# Mutations in a minibinder modelled against the thioesterase YigI

The target is the bacterial medium/long-chain acyl-CoA thioesterase YigI.

Target sequence: MKTVGASIIKVSAGEVSIRFRFDPDLTQQHGYIHAGIVSTVLDSACGYAAFSLMPDDAAVLTIEFKINLLSPAQGEWFEAIGRVKKPGRNITVTEGELYAHQGDTQKMVASMVGTMMAVYDRDQIHN

Starting minibinder: SAIILKVKVKKDGNKIYVYAEEFDEDGENKTPYYDSVEVDYEENDGDIIKLKFSFEKDGEYFTPDAEFDKDLSLKKIIKIAAAILALLLS

Here is the predicted structure of the unmutated complex.
Amino acid sequence: MKTVGASIIKVSAGEVSIRFRFDPDLTQQHGYIHAGIVSTVLDSACGYAAFSLMPDDAAVLTIEFKINLLSPAQGEWFEAIGRVKKPGRNITVTEGELYAHQGDTQKMVASMVGTMMAVYDRDQIHN
Amino acid sequence: SAIILKVKVKKDGNKIYVYAEEFDEDGENKTPYYDSVEVDYEENDGDIIKLKFSFEKDGEYFTPDAEFDKDLSLKKIIKIAAAILALLLS
């Protein structure tokens, strides 16, 4: 019986770290995290890293990203780190890294570069 | 594609209830949501705000932790935490 793993989120200005445990429900039969999950976690870490430097009333849109799947995402727990590379009022460039942890070993299993756009709460922007 | 998150906060005594709804760029709700996430928070040692979340989804209880720099506004901290939790629950 596996306990649903605790998630640890750390946020500072321009940097977000999301830690999560291996969960068989998130994996294929081989114990690897699906590429879709990898993409979603990295996009979130980068997007919220960008938001941390935006005005409080902004929303974040991912305009584009490229993800390199460097190794099978296998481990006991994972850490997605998103960092702002270049801030801007409208456009923020971010970089992300996903690490797999097994025992004392840490391995980068994916990397990302993402372009984020601030969207402000206005009628035409909402639509 | 674009993801729009709307975050609402309700304070009741010593507890903060936070929930987030995720919408696509067409305004369609992508994920049915819990009504709220109960949050206990504390400031320790000046530099870190710690949030302890308690919520239930599909009969399971989740109690993740989050740590934030004090330089971030509480409103931003709550928005980021709620959005990441909605992601982890989806």

Every structure and outcome here is a computed prediction, and none is a laboratory measurement.

## F68N

The F68N mutant is set against the starting design, the first incumbent, and its predicted binding is inferior. An aromatic strand residue becomes small and polar, but neither design docks convincingly, so no contact explains the difference.

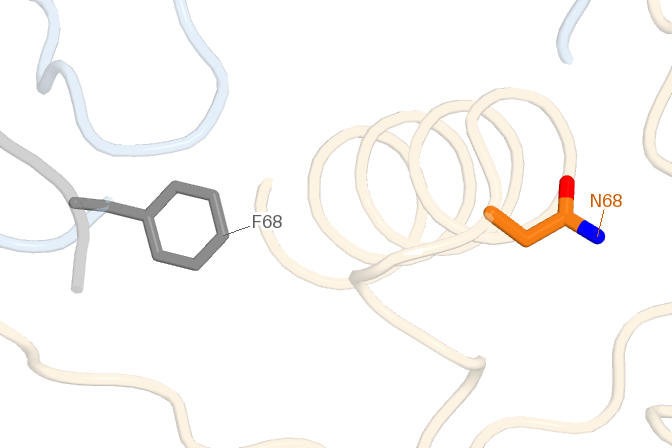
F68N, with the old binder laid onto the new pose and no target residue near enough to draw; close-ups show old side chains in gray, new ones in orange and target residues in blue. The close-ups each come from a single predicted structure, whose polar contacts are dashed; a bond that most other predictions lack is treated as absent in the text.

## I4R, D65E and I80V

With I4R, D65E and I80V in place, the binder roughly matches the incumbent in predicted binding. Its placement remains uncertain, and the mutations are dropped.

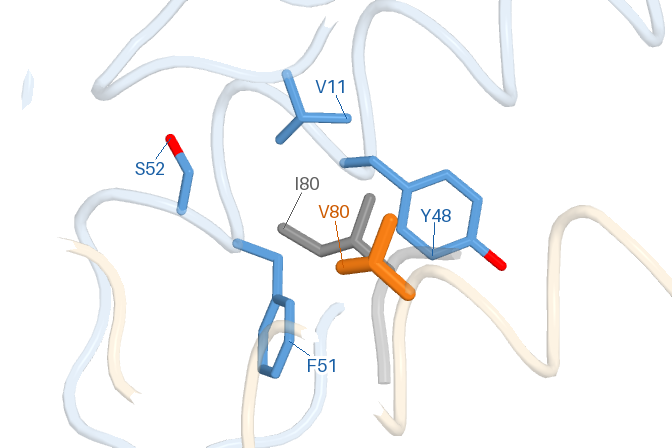
I80V with target Val11, Tyr48, Phe51 and Ser52.

## D65I

Under D65I, interaction with the target is predicted to be favoured, and this mutant becomes the incumbent. A defined pose appears, with Ile65, in the binder's sixth strand, making backbone hydrogen bonds to target Ser7 and Ile9. Because these bonds do not use the side chain, the benefit is probably indirect: β-branched isoleucine suits an extended strand better than aspartate does, and it removes a charge that the earlier glutamate retained.

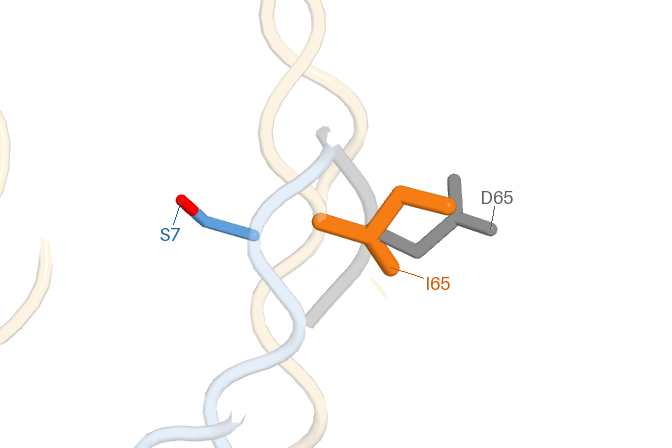
D65I with target Ser7.

## E56D and G59S

The mutant carrying E56D and G59S is computed to bind less well than the incumbent, which stays. Neither the binder's strand residue Glu56 nor its loop residue Gly59 touches the target consistently, yet the pose becomes unreliable. Lost contacts at these positions cannot be the explanation.

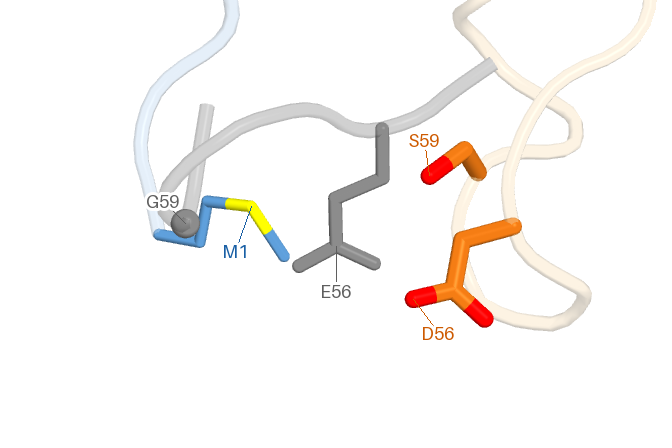
E56D and G59S with target Met1, the mutant laid onto the earlier design's pose.

## K6N, D69Q and K76V

With K6N, D69Q and K76V, the binder is predicted to underperform the incumbent, and it loses its defined pose. In the incumbent, Lys6 has no regular target contact, while loop residue Asp69 makes a backbone hydrogen bond to target Val11 and rests on Ser12. The binder's helical Lys76 lies against target Phe51 and Ser52, hydrogen-bonds to the backbone of Ser52 and Met54, and forms a salt bridge with Asp56. Valine cannot supply those polar interactions, a plausible but untested cause.

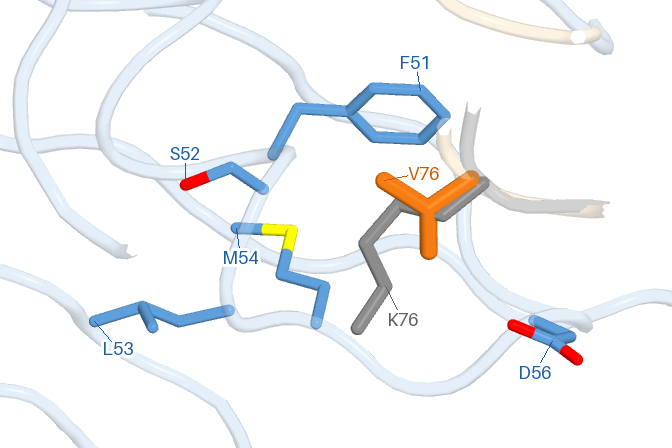
K76V with target Phe51, Ser52, Met54 and Asp56.

## K76E and I84M

Under K76E and I84M, modelled interaction is strongly disfavoured, and no dependable pose survives. Glutamate would bring a negative charge to target Asp56, where lysine offered a complementary one. Methionine replaces the binder's helical Ile84, which sits on target Ile9 and Tyr48, with a more flexible chain. Either could contribute, and neither is kept.

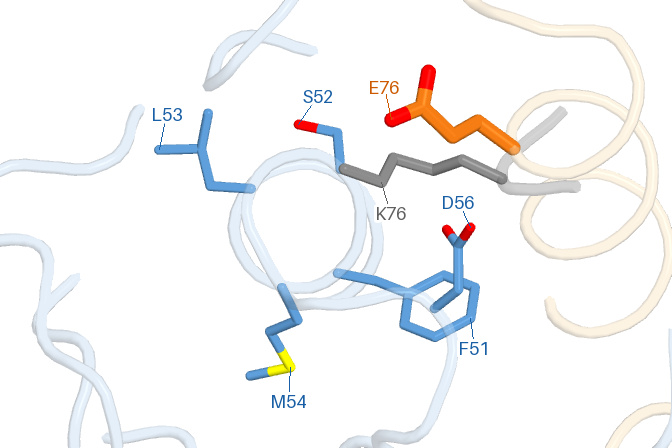
K76E with target Phe51, Ser52, Met54 and Asp56.

## P64L, D71N and A83N

The mutant combining P64L, D71N and A83N shows superior predicted binding and becomes the incumbent. Binder Leu64 touches target Ser7, as proline did, and loop position 71 still has no lasting contact. In the helix, Asn83 keeps alanine's packing on target Tyr48 and hydrogen-bonds to it, where alanine did so through its backbone.

The pose shifts. Binder Thr63 gains contact with target Ala6 and a backbone hydrogen bond to Ser7, binder Ala66 meets target Ile9, and binder Lys75 no longer packs against target Asp56. Removing proline may let the strand pair further, although no mutation is tested alone.

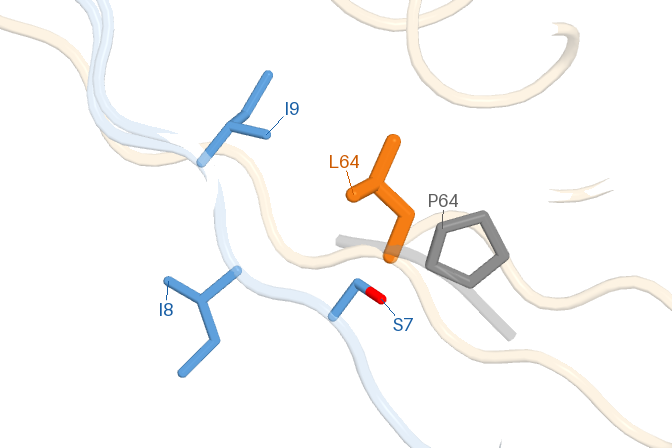
P64L with target Ser7, Ile8 and Ile9.

## L72I and L85A

With L72I and L85A, the binder far outperforms the incumbent in the prediction and replaces it. Loop residue Ile72 keeps leucine's contacts with target Val11 and Ser12 but gives up Ala13. Helix position 85 makes no consistent target contact in either form.

Elsewhere, binder Leu64 moves from target Ser7 to Ile9, and binder Leu88 reaches target Phe20. Binder Glu60 loses its salt bridge to target Lys2, and binder Lys79 its hydrogen bond to the backbone of target Ala58. Better seating of nonpolar groups may outweigh these losses, but the credit cannot be divided between the mutations.

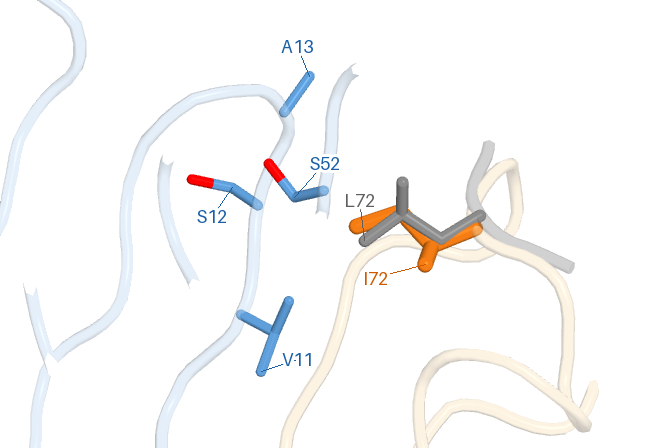
L72I with target Val11, Ser12, Ala13 and Ser52.

## A81V

Under A81V, predicted interaction is disfavoured, so alanine stays. Both side chains only graze target Ile9. Binder Ile4 and Leu87 gain contacts with target Ala59 and Met1, respectively, but binder Leu88 leaves target Phe20. The bulkier, β-branched valine may disturb how the helix sits.

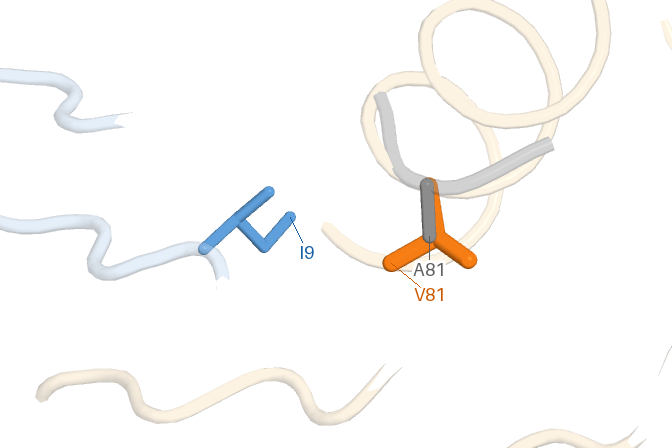
A81V with target Ile9.

## I4S, I72L and L87T

The mutant with I4S, I72L and L87T is about level with the incumbent in predicted binding and is not adopted. Binder position 4 makes no persistent contact, and Leu72 covers target Val11 and Ser12 as isoleucine does. Binder Thr87 only brushes target Met1, Thr40 and Ser44, whereas leucine rests on Thr40 and Val41. New contacts, from binder Phe62 to target Ser7 and binder Leu88 to target Ile18, may compensate. The result suggests that position 72 accepts either isomer.

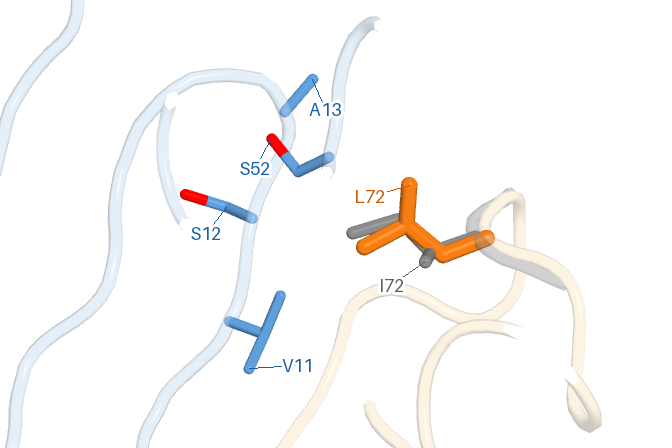
I72L with target Val11, Ser12, Ala13 and Ser52.

## I72E, I84Y and S90L

With I72E, I84Y and S90L, the binder is predicted to fall far below the incumbent, and its placement becomes uncertain. Glutamate puts a charge where isoleucine covered target Val11. Tyrosine may be too large for the space binder Ile84 fills among target Ile9, Ile18 and Tyr48. The binder's terminal Ser90 had bonded to target Met1 backbone to backbone. The individual effects cannot be separated.

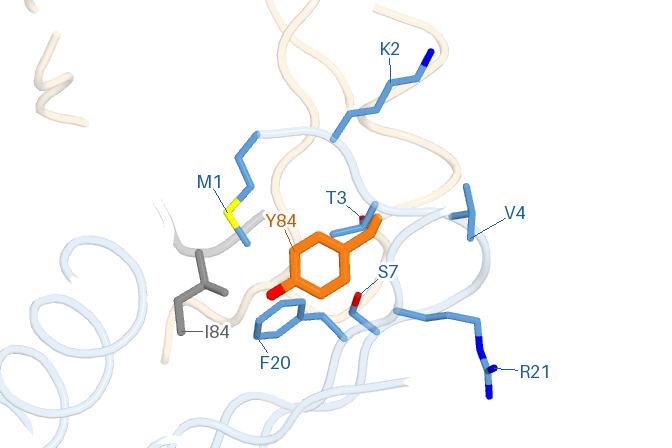
I84Y with target Met1, Thr3, Val4, Ser7 and Phe20, the mutant laid onto the earlier design's pose.

## L64M and F68I

Under L64M and F68I, computed interaction is disfavoured, and the incumbent stands. Binder Met64 preserves leucine's contact with target Ile9, but binder Ile68 fails to hold the contact phenylalanine made with target Val11. Binder Phe62, Ile72 and Leu87 pick up target Ser7, Ala13 and Met1, respectively. The lost aromatic packing is the likelier cause, in keeping with the earlier setback from F68N.

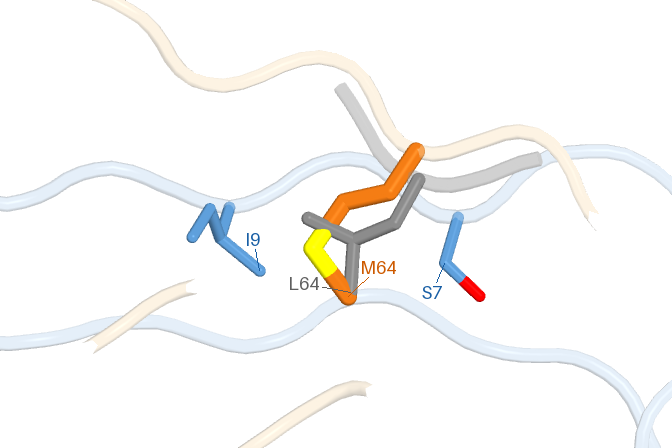
L64M with target Ser7 and Ile9.

## L64F, K75L and I80Q

The mutant bearing L64F, K75L and I80Q has far inferior predicted binding and no well-defined pose, so it is discarded. Binder Lys75 only skims target Asp56, but binder Ile80 nestles among target Val11, Tyr48 and Phe51, a nonpolar setting probably ill suited to glutamine. Phenylalanine at binder position 64 may also crowd target Ile9.

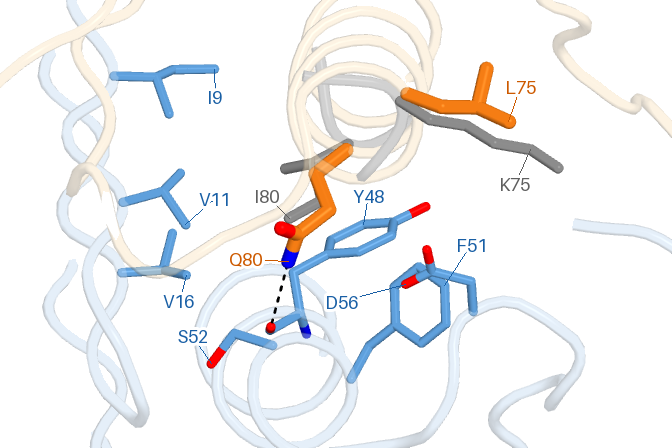
I80Q and K75L with target Val11, Tyr48, Phe51 and Asp56.

## E67D, I77F and L89F

With E67D, I77F and L89F, the binder is expected to underperform the incumbent, which is retained. The binder's strand residue Glu67 makes backbone hydrogen bonds to target Ile9 and Val11 and lies against Lys10; the shorter aspartate keeps only the Ile9 bond. In the helix, Phe77 still meets target Val11, and Phe89, like leucine, scarcely reaches target Met1.

Binder Phe68 loses target Val11, perhaps displaced by the new ring at 77. Binder Glu60 regains its salt bridge to target Lys2, and binder Ile72 and Ile80 reach target Ala13 and Ser52, apparently without offsetting the losses.

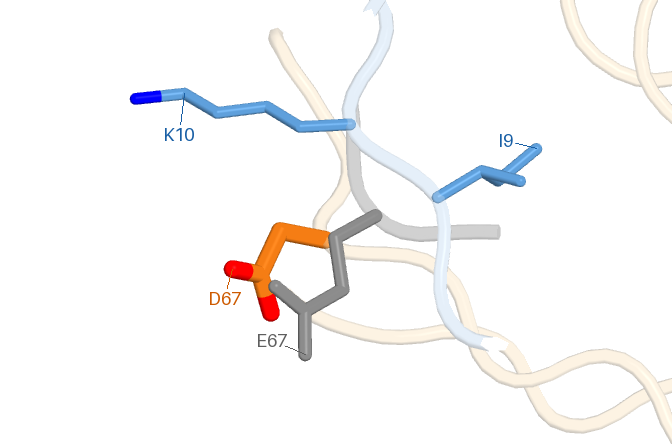
E67D with target Ile9 and Lys10.

## L51Y

Under L51Y, modelled interaction is disfavoured, and leucine stays. This position in the binder's fifth strand has no sustained target contact with either side chain, so the effect is presumably relayed through the fold. Binder Ile77 loses target Val11, while binder Leu64, Phe68 and Leu88 gain target Ser7, Ile9 and Ile18, respectively. Added contacts need not mean a better design.

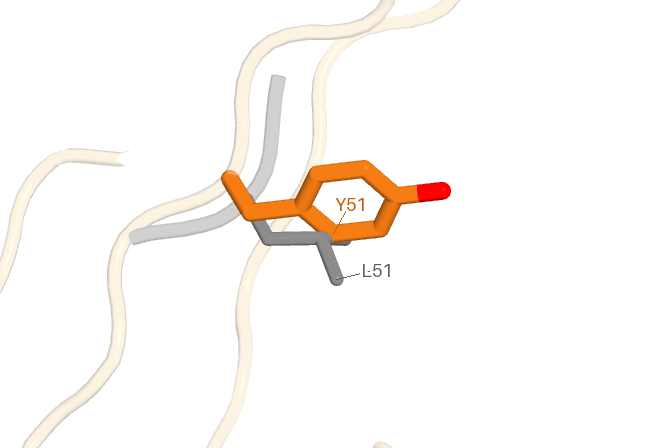
L51Y, with no target residue near enough to draw.

## E67D and L88E

The mutant pairing E67D with L88E is predicted to bind far less well than the incumbent. Binder Asp67 again loses target Lys10, but here keeps its backbone bonds to both Ile9 and Val11. Binder Leu88 fits against target Met1, Thr3 and Phe20, whereas glutamate makes only glancing contact with Ser7 and Phe20. Binder Leu87 also leaves target Val41, while binder Phe62 gains target Ser7. A charge at this largely nonpolar site is probably the main liability, though it is not tested alone.

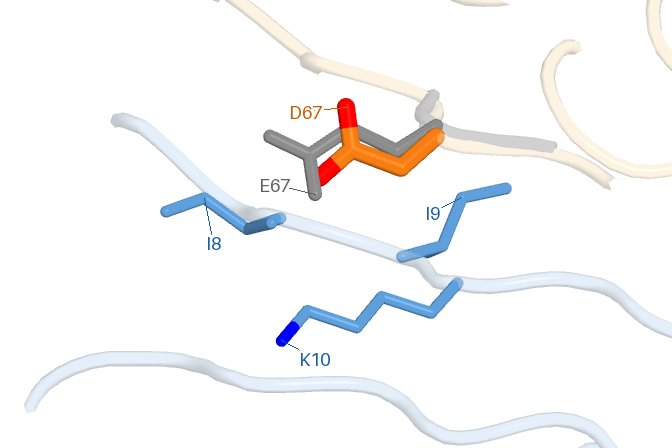
E67D with target Ile8, Ile9 and Lys10.

## The resulting design

The best design carries P64L, D65I, D71N, L72I, A83N and L85A. It has a confidently modelled interface and far better predicted binding than the start.

Final sequence: SAIILKVKVKKDGNKIYVYAEEFDEDGENKTPYYDSVEVDYEENDGDIIKLKFSFEKDGEYFTLIAEFDKNISLKKIIKIAANIAALLLS

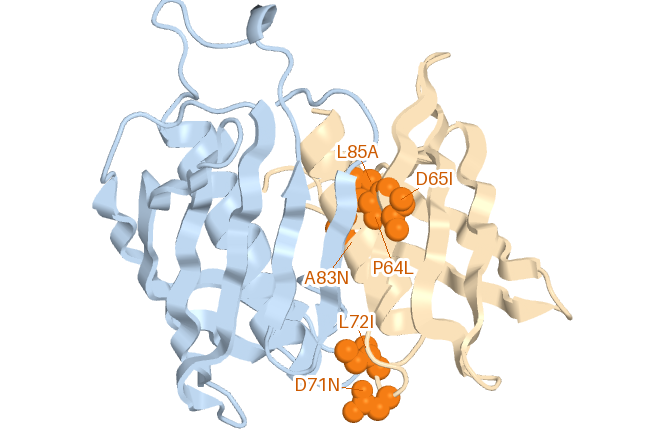
The whole final complex, with the target in pale blue, the binder in pale orange and side chains that differ from the start as orange spheres.

## What the predictions favour

The predictions favour a binder strand that pairs through Thr63, Ile65, Glu67 and the adjoining Asp69 with the target backbone at Ser7, Ile9 and Val11. Isoleucine at binder position 65 is the one improvement isolated by a single mutation. Alongside it, the preferred binder residues are leucine at 64 for target Ile9, glutamate at 67 for target Lys10, and phenylalanine at 68 with isoleucine or leucine at 72 for target Val11.

The binder helix adds aliphatic side chains: Ile77, Ile80 and Ile84 cover the target surface formed by Ile9, Val11, Ile18, Tyr48 and Phe51, and Leu88 reaches target Met1 and Phe20. Binder Asn83 rests on target Tyr48, and a positive Lys76 complements target Asp56 and the nearby backbone. Binder position 87 appears more forgiving.

The predictions argue against valine at binder position 81, tyrosine at 51 and loss of the ring at 68. Less certainly, because these mutations come in combinations, they also discourage charged or polar groups at 72, 80 and 88, aromatic bulk at 64, 77 and 84, a shorter acid at 67, and replacement of Lys76.